Side-chain replacements in a minibinder against a TfoX/Sxy family protein

The target is a TfoX/Sxy family protein from Bacteroidota. Its site is a set of strands and adjoining loops, rich in methionine and aromatic side chains, with basic residues along one edge.

Target sequence: MPFNEETAHRIRTLTKSLEDNFSEKKMFGGLSFMYKGKMAIGVVGDKLAVRILREKYEEHLKRAFVSPMTFTGKSMKEFLYVESKAFQSESELSYWIDLGIEHAEFKLNS

Starting binder, 68 residues: DDFENLSEDERRAMVLVLGNIFLHNARRRGVTISPRERRIIARILYRHLGKPKTFDELMTALRAELAQ

Computed backbone of the complex, before any changes:
């Protein structure tokens, strides 16, 4: 599978209490979790695509196993790639999920 | 559905994420996507978000653009 199914299952489990607010979009072999219609967090291979508040971006980019997302040589200062070593525990994965939800809530109130 | 009513910010966010997913899948298949091809893919995704949906459909769209 182009995305880690176990990672996807872990995210579904951790967001069960909010499942009415989440939807999934599966395209090109990847998986995106949409919170109230806003991109929050995605699974690309073994990595997470985490949408984070701009004010938290640079600080989190300094962490081990975190890198910017780019496509045409450009990035958005809202998107991080996070490698699996940074979300091995349930607590660690919840942290990244909560950052994505935080961004989505901010966008909903803007 | 949701793709048709996205704001500009959300549309650009989806193009970034979907482009990266596509590149990951291309890499898994041993397919190299050039910088020029990435720009074409970004345009396809931006204009037709939600279509195509599969790797093969997007590759077909890319090849059609390159044949122009």
């Amino acid at each position: 599978m182009p995305f880690n199914e176990e990672t996807a299952h872990r995210i579904r489990t951790l967001t069960k209490s909010l499942e009415d607010n989440f939807s999934e979009k599966k395209m090109f072999g990847g998986l995106s979790f949409m919170y109230k219609g806003k991109m929050a967090i995605g699974v690309v291979g073994d990595k997470l695509a985490v949408r984070i508040l701009r004010e938290k971006y640079e600080e989190h980019l300094k962490r081990a196993f975190v890198s910017p997302m780019t496509f045409t040589g450009k990035s958005m200062k809202e998107f991080l790639y996070v490698e699996s070593k940074a979300f091995q525990s349930e607590s660690e994965l919840s942290y990244w999920i909560d950052l994505g939800i935080e961004h989505a809530e901010f966008k909903l109130n803007s | 559905d949701d793709f048709e009513n996205l704001s500009e910010d959300e549309r650009r966010a989806m193009v970034l994420v979907l482009g990266n997913i596509f590149l990951h899948n291309a890499r898994r298949r041993g397919v190299t996507i050039s910088p020029r091809e990435r720009r074409i893919i970004a345009r396809i995704l931006y204009r037709h978000l939600g279509k195509p949906k599969t790797f093969d459909e997007l590759m077909t769209a890319l090849r059609a653009e390159l044949a122009q």

All structures here are modelled, and each outcome is a computed judgment of the interface, with nothing measured at the bench.

The binder's first helix makes most of the contacts, lying against target Met39, Met69, Phe79 and Tyr81. Two target loops present Phe28 and Phe71, which meet both this helix and the second. Each variant is built on the baseline, the best design so far, and compared with it. Replacements are always in the binder and carry forward only when the variant ranks better.

1. Asn20→His ranks about level with the starting design. In the first helix, asparagine hydrogen-bonds to target Tyr81 and the backbone of Thr70. Histidine keeps the backbone bond, gives up the one to Tyr81 and adds packing against target Phe71, apparently an even exchange.

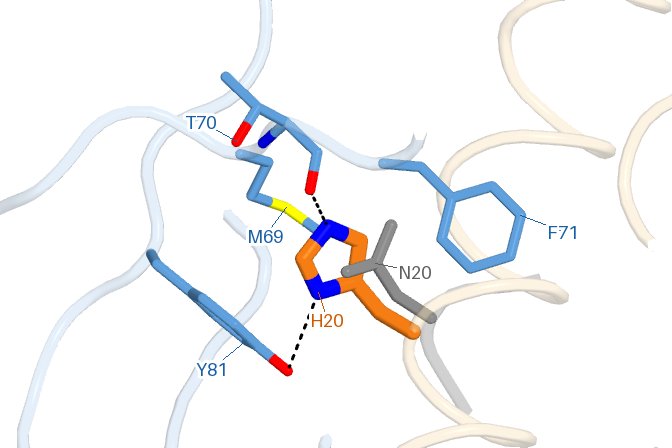
Asn20→His, with the old side chain gray, the new one orange, and target Met69, Thr70, Phe71 and Tyr81 blue. Here and below, any dashes link polar atoms that lie close in one sampled model; the text counts only contacts that most of the models share.

2. Leu18→Trp is predicted to stabilize the complex and becomes the baseline. This first-helix leucine rests on target Met27 and Phe28. The indole keeps those partners, reaches target Met39 and hydrogen-bonds to Ser32. A larger ring probably covers this mostly hydrophobic patch more fully.

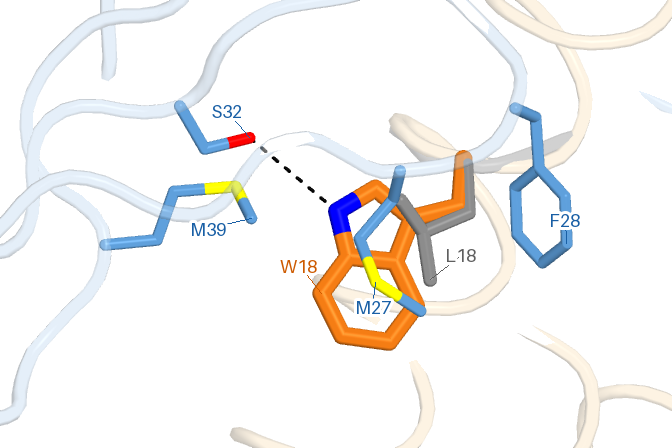
Leu18→Trp beside target Met27, Phe28, Ser32 and Met39.

3. Glu10→Gly/Leu45→Ile leaves the ranking essentially unchanged. Glycine forfeits the salt bridge to target Arg51 and the contact with Lys38, while isoleucine, in the second helix, stays against target Phe28. Binder Trp18 also loses its links to target Ser32 and Met39, so neither those nor the bridge seem indispensable.

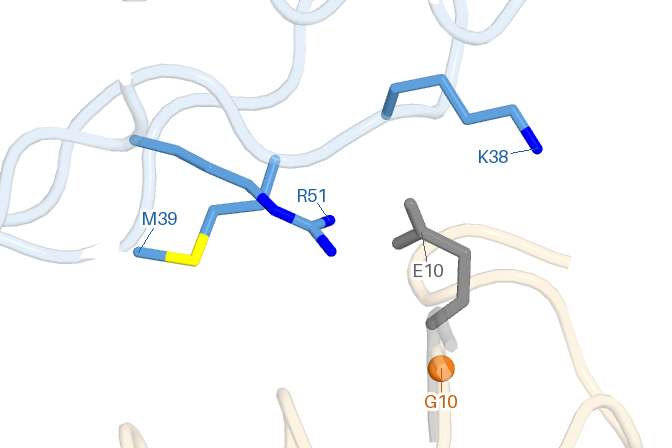
Glu10→Gly near target Lys38, Met39 and Arg51.

4. Asp9→Arg/Arg28→Lys brings neither a predicted gain nor a loss. Aspartate pairs with target Arg51 and Lys107 but sits near Glu78; arginine reverses that pattern of attraction and repulsion. At the helix's other end, lysine only grazes target Met1, which arginine had contacted and hydrogen-bonded. The mixed charges around binder position 9 may accommodate either sign.

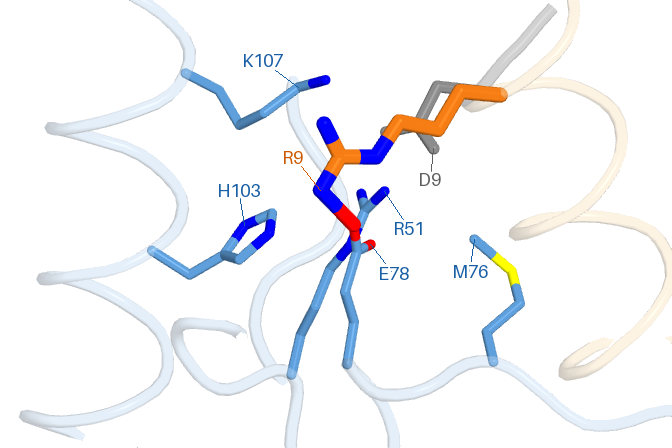
Asp9→Arg among target Arg51, Glu78 and Lys107.

5. Glu10→Asp ranks much like the baseline. The shorter acid retains the bridge to target Arg51 and adds others to Lys38 and Lys107, but binder Asp9 loses its own bridge to Lys107. The neighboring acids may simply be sharing out the same basic patch.

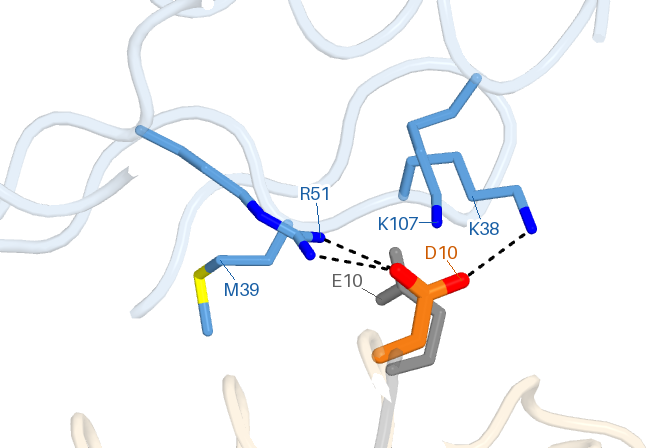
Glu10→Asp with target Lys38, Arg51 and Lys107.

6. Asp2→Pro/Asn25→Ser makes no appreciable difference to the ranking. Neither residue at binder position 2, in the opening loop, holds a lasting target contact. Serine preserves asparagine's hydrogen bond to the backbone of target Phe28, a job that either small polar side chain can do.

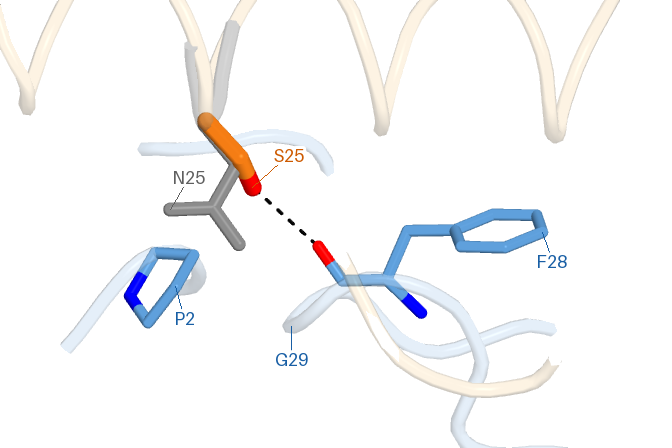
Asn25→Ser beside target Pro2, Phe28 and Gly29.

7. With Asn25→Tyr, the design ranks about where it did. Tyrosine exchanges the bond to target Phe28 for bonds to the target backbone at Pro2, Phe3, Gly29 and Gly45, and leans on Pro2 and Gly29. The contacts do not explain why this richer network earns nothing.

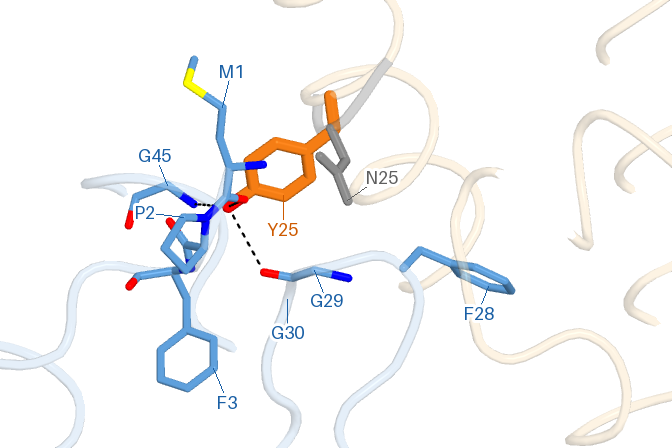
Asn25→Tyr with target Pro2, Phe3, Phe28, Gly29 and Gly45.

8. Asn20→Ala/Phe22→Leu ranks worse. Alanine still touches target Met69 and bonds to Tyr81 through its own backbone, but loses the Thr70 hydrogen bond and the packing against Tyr81. Leucine settles against target Phe28, which phenylalanine only brushed. Removing the amide is the likelier cause, though the replacements are not tested separately.

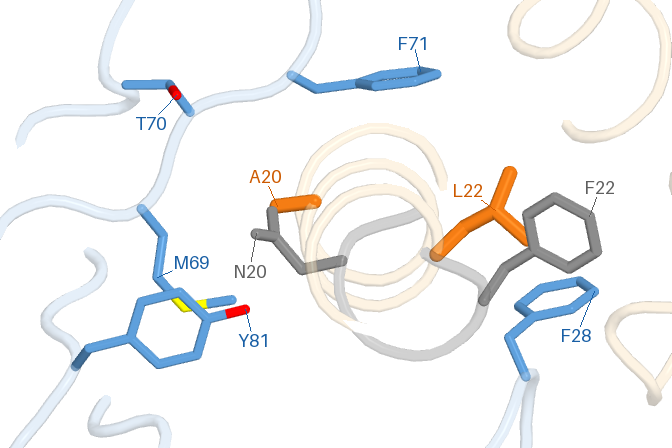
Asn20→Ala/Phe22→Leu with target Phe28, Met69, Thr70 and Tyr81.

9. Leu16→Met/Ile21→Ala gives a predicted gain, and both join Trp18 in the baseline. Methionine keeps leucine's contacts with target Met69, Thr70, Phe71, Met76 and Phe79 and extends to Ser75. Alanine largely withdraws from target Phe28, Gly30 and Val44, while binder Val17 and Phe22 gain packing on target Ala49 and Phe28, respectively. A flexible methionine may follow the loop better, or less bulk at position 21 may let the first helix settle; neither can be credited alone.

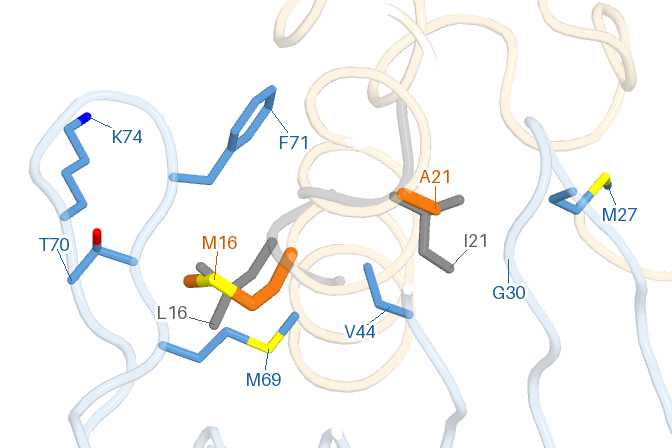
Leu16→Met/Ile21→Ala among target Gly30, Val44, Met69, Thr70 and Phe71.

10. Arg39→Glu ranks on a par with the new baseline. Either side chain reaches from the second helix to lie against target Thr72, suggesting that charge matters little to this contact.

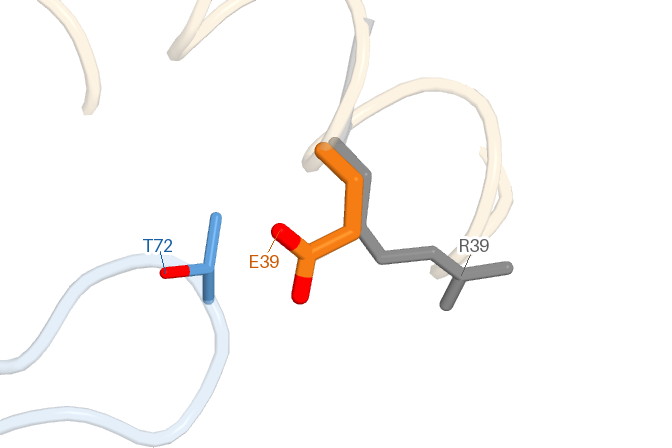
Arg39→Glu next to target Thr72.

11. Phe3→Leu is neutral in the ranking. From the binder's opening loop, phenylalanine spans target Lys25 and Met27, whereas leucine reaches only Lys25. Binder Trp18 now also touches that lysine, perhaps compensating.

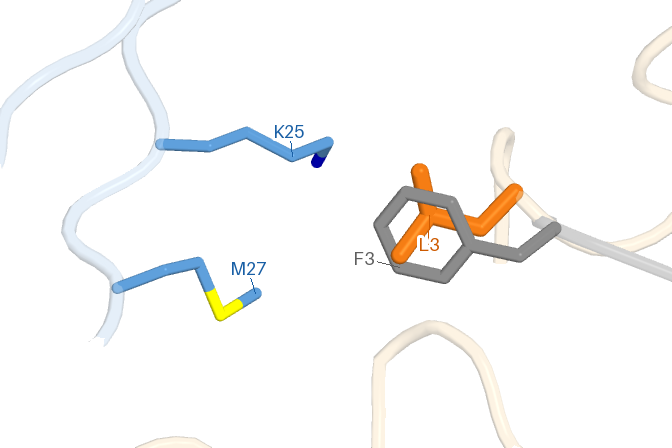
Phe3→Leu beside target Lys25 and Met27.

12. Phe3→Tyr ranks neither higher nor lower. Despite keeping a ring, tyrosine behaves like leucine: it holds target Lys25 and releases Met27, with binder Trp18 again meeting the lysine. Reaching Met27 from this position appears optional.

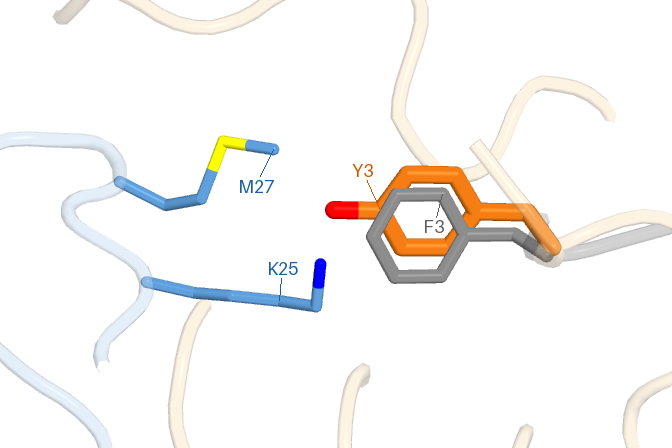
Phe3→Tyr beside target Lys25 and Met27.

13. For Arg39→Ser, the ranking holds steady. The short serine keeps little of arginine's contact with target Thr72. Taken with the glutamate variant, this suggests that the position contributes little.

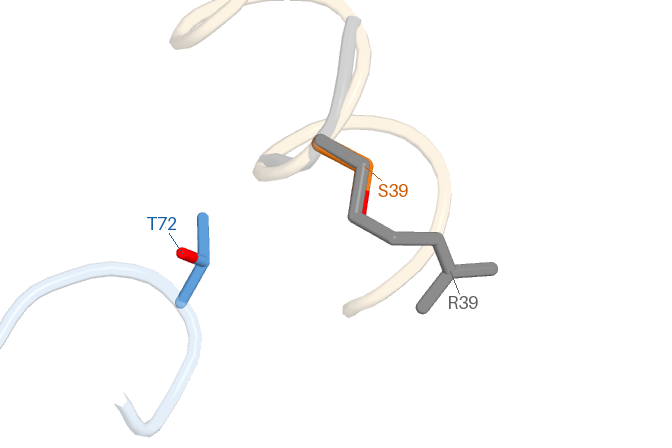
Arg39→Ser next to target Thr72.

14. Arg12→Gln ranks alongside the baseline. Both residues lie against target Met76 from the first helix, probably through their methylene groups, which would make the positive charge unnecessary.

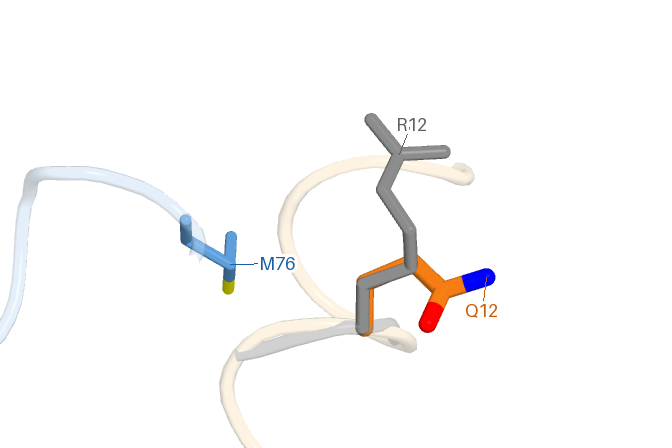
Arg12→Gln next to target Met76.

15. Met16→Gln is predicted to destabilize the complex. Glutamine stays against target Met76 and hydrogen-bonds to the Phe71 backbone, but loses packing on Met69, Thr70, Phe71, Ser75 and Phe79. Since the side chains are similar in length, polarity is the probable problem: the new bond seems not to repay the lost hydrophobic contact.

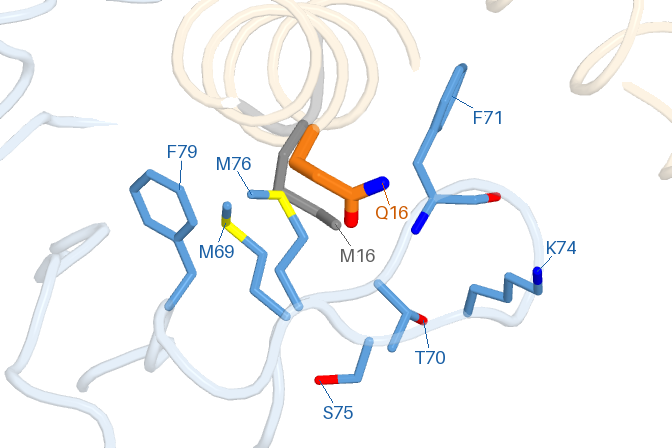
Met16→Gln among target Met69, Phe71, Met76 and Phe79.

16. Asn20→Asp/Leu45→Gln produces a large predicted loss. Aspartate keeps the bond to target Tyr81 but loses the one to the Thr70 backbone, plausibly because a carboxylate has no hydrogen to donate. Glutamine still meets target Phe28, now setting a polar group where leucine was. Either could carry a desolvation cost, and their shares cannot be separated.

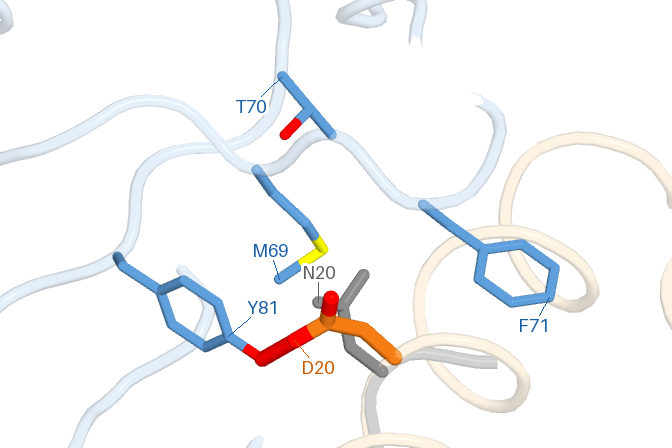
Asn20→Asp with target Met69, Thr70, Phe71 and Tyr81.

The best design is variant 9, carrying Leu16→Met/Leu18→Trp/Ile21→Ala. It ranks far better than the start, and its interface is predicted with confidence.

Final sequence: DDFENLSEDERRAMVMVWGNAFLHNARRRGVTISPRERRIIARILYRHLGKPKTFDELMTALRAELAQ

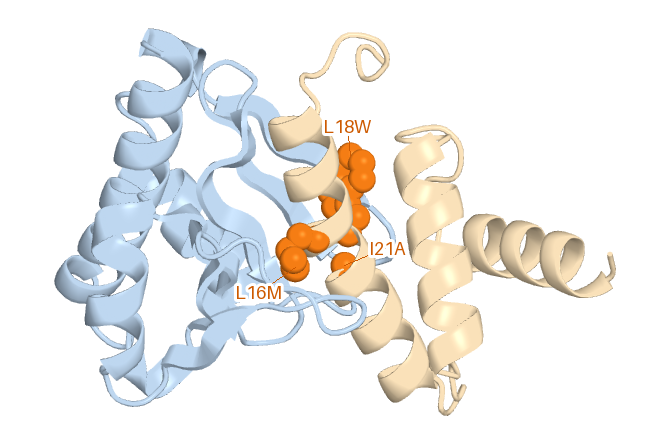
The final complex, target pale blue and binder pale orange, with side chains that differ from the start as orange spheres.

For this target, the predictions favor a helix with a broad hydrophobic face. Binder position 16 suits a nonpolar side chain against the target segment from Met69 to Phe79, and position 18 a large aromatic over target Met27 and Phe28. Binder Ala13, Met14 and Val17 complete that face, and a small residue at 21 is favored at least in company with Met16. Around the target's loop phenylalanines, binder Phe22, Leu45, Pro52 and Leu58 enclose Phe28, while binder Val15, Leu23 and Ala42 meet Phe71.

Binder position 20 appears to want a hydrogen-bond donor, asparagine or histidine, for the target Thr70 backbone. The predictions argue against glutamine at 16 and, on the evidence of paired replacements only, against alanine or aspartate at 20, leucine at 22 and glutamine at 45. Binder positions 2, 3, 9, 10, 12, 25, 28 and 39 tolerate the replacements tried, but extra salt bridges or hydrogen bonds there bring no predicted gain.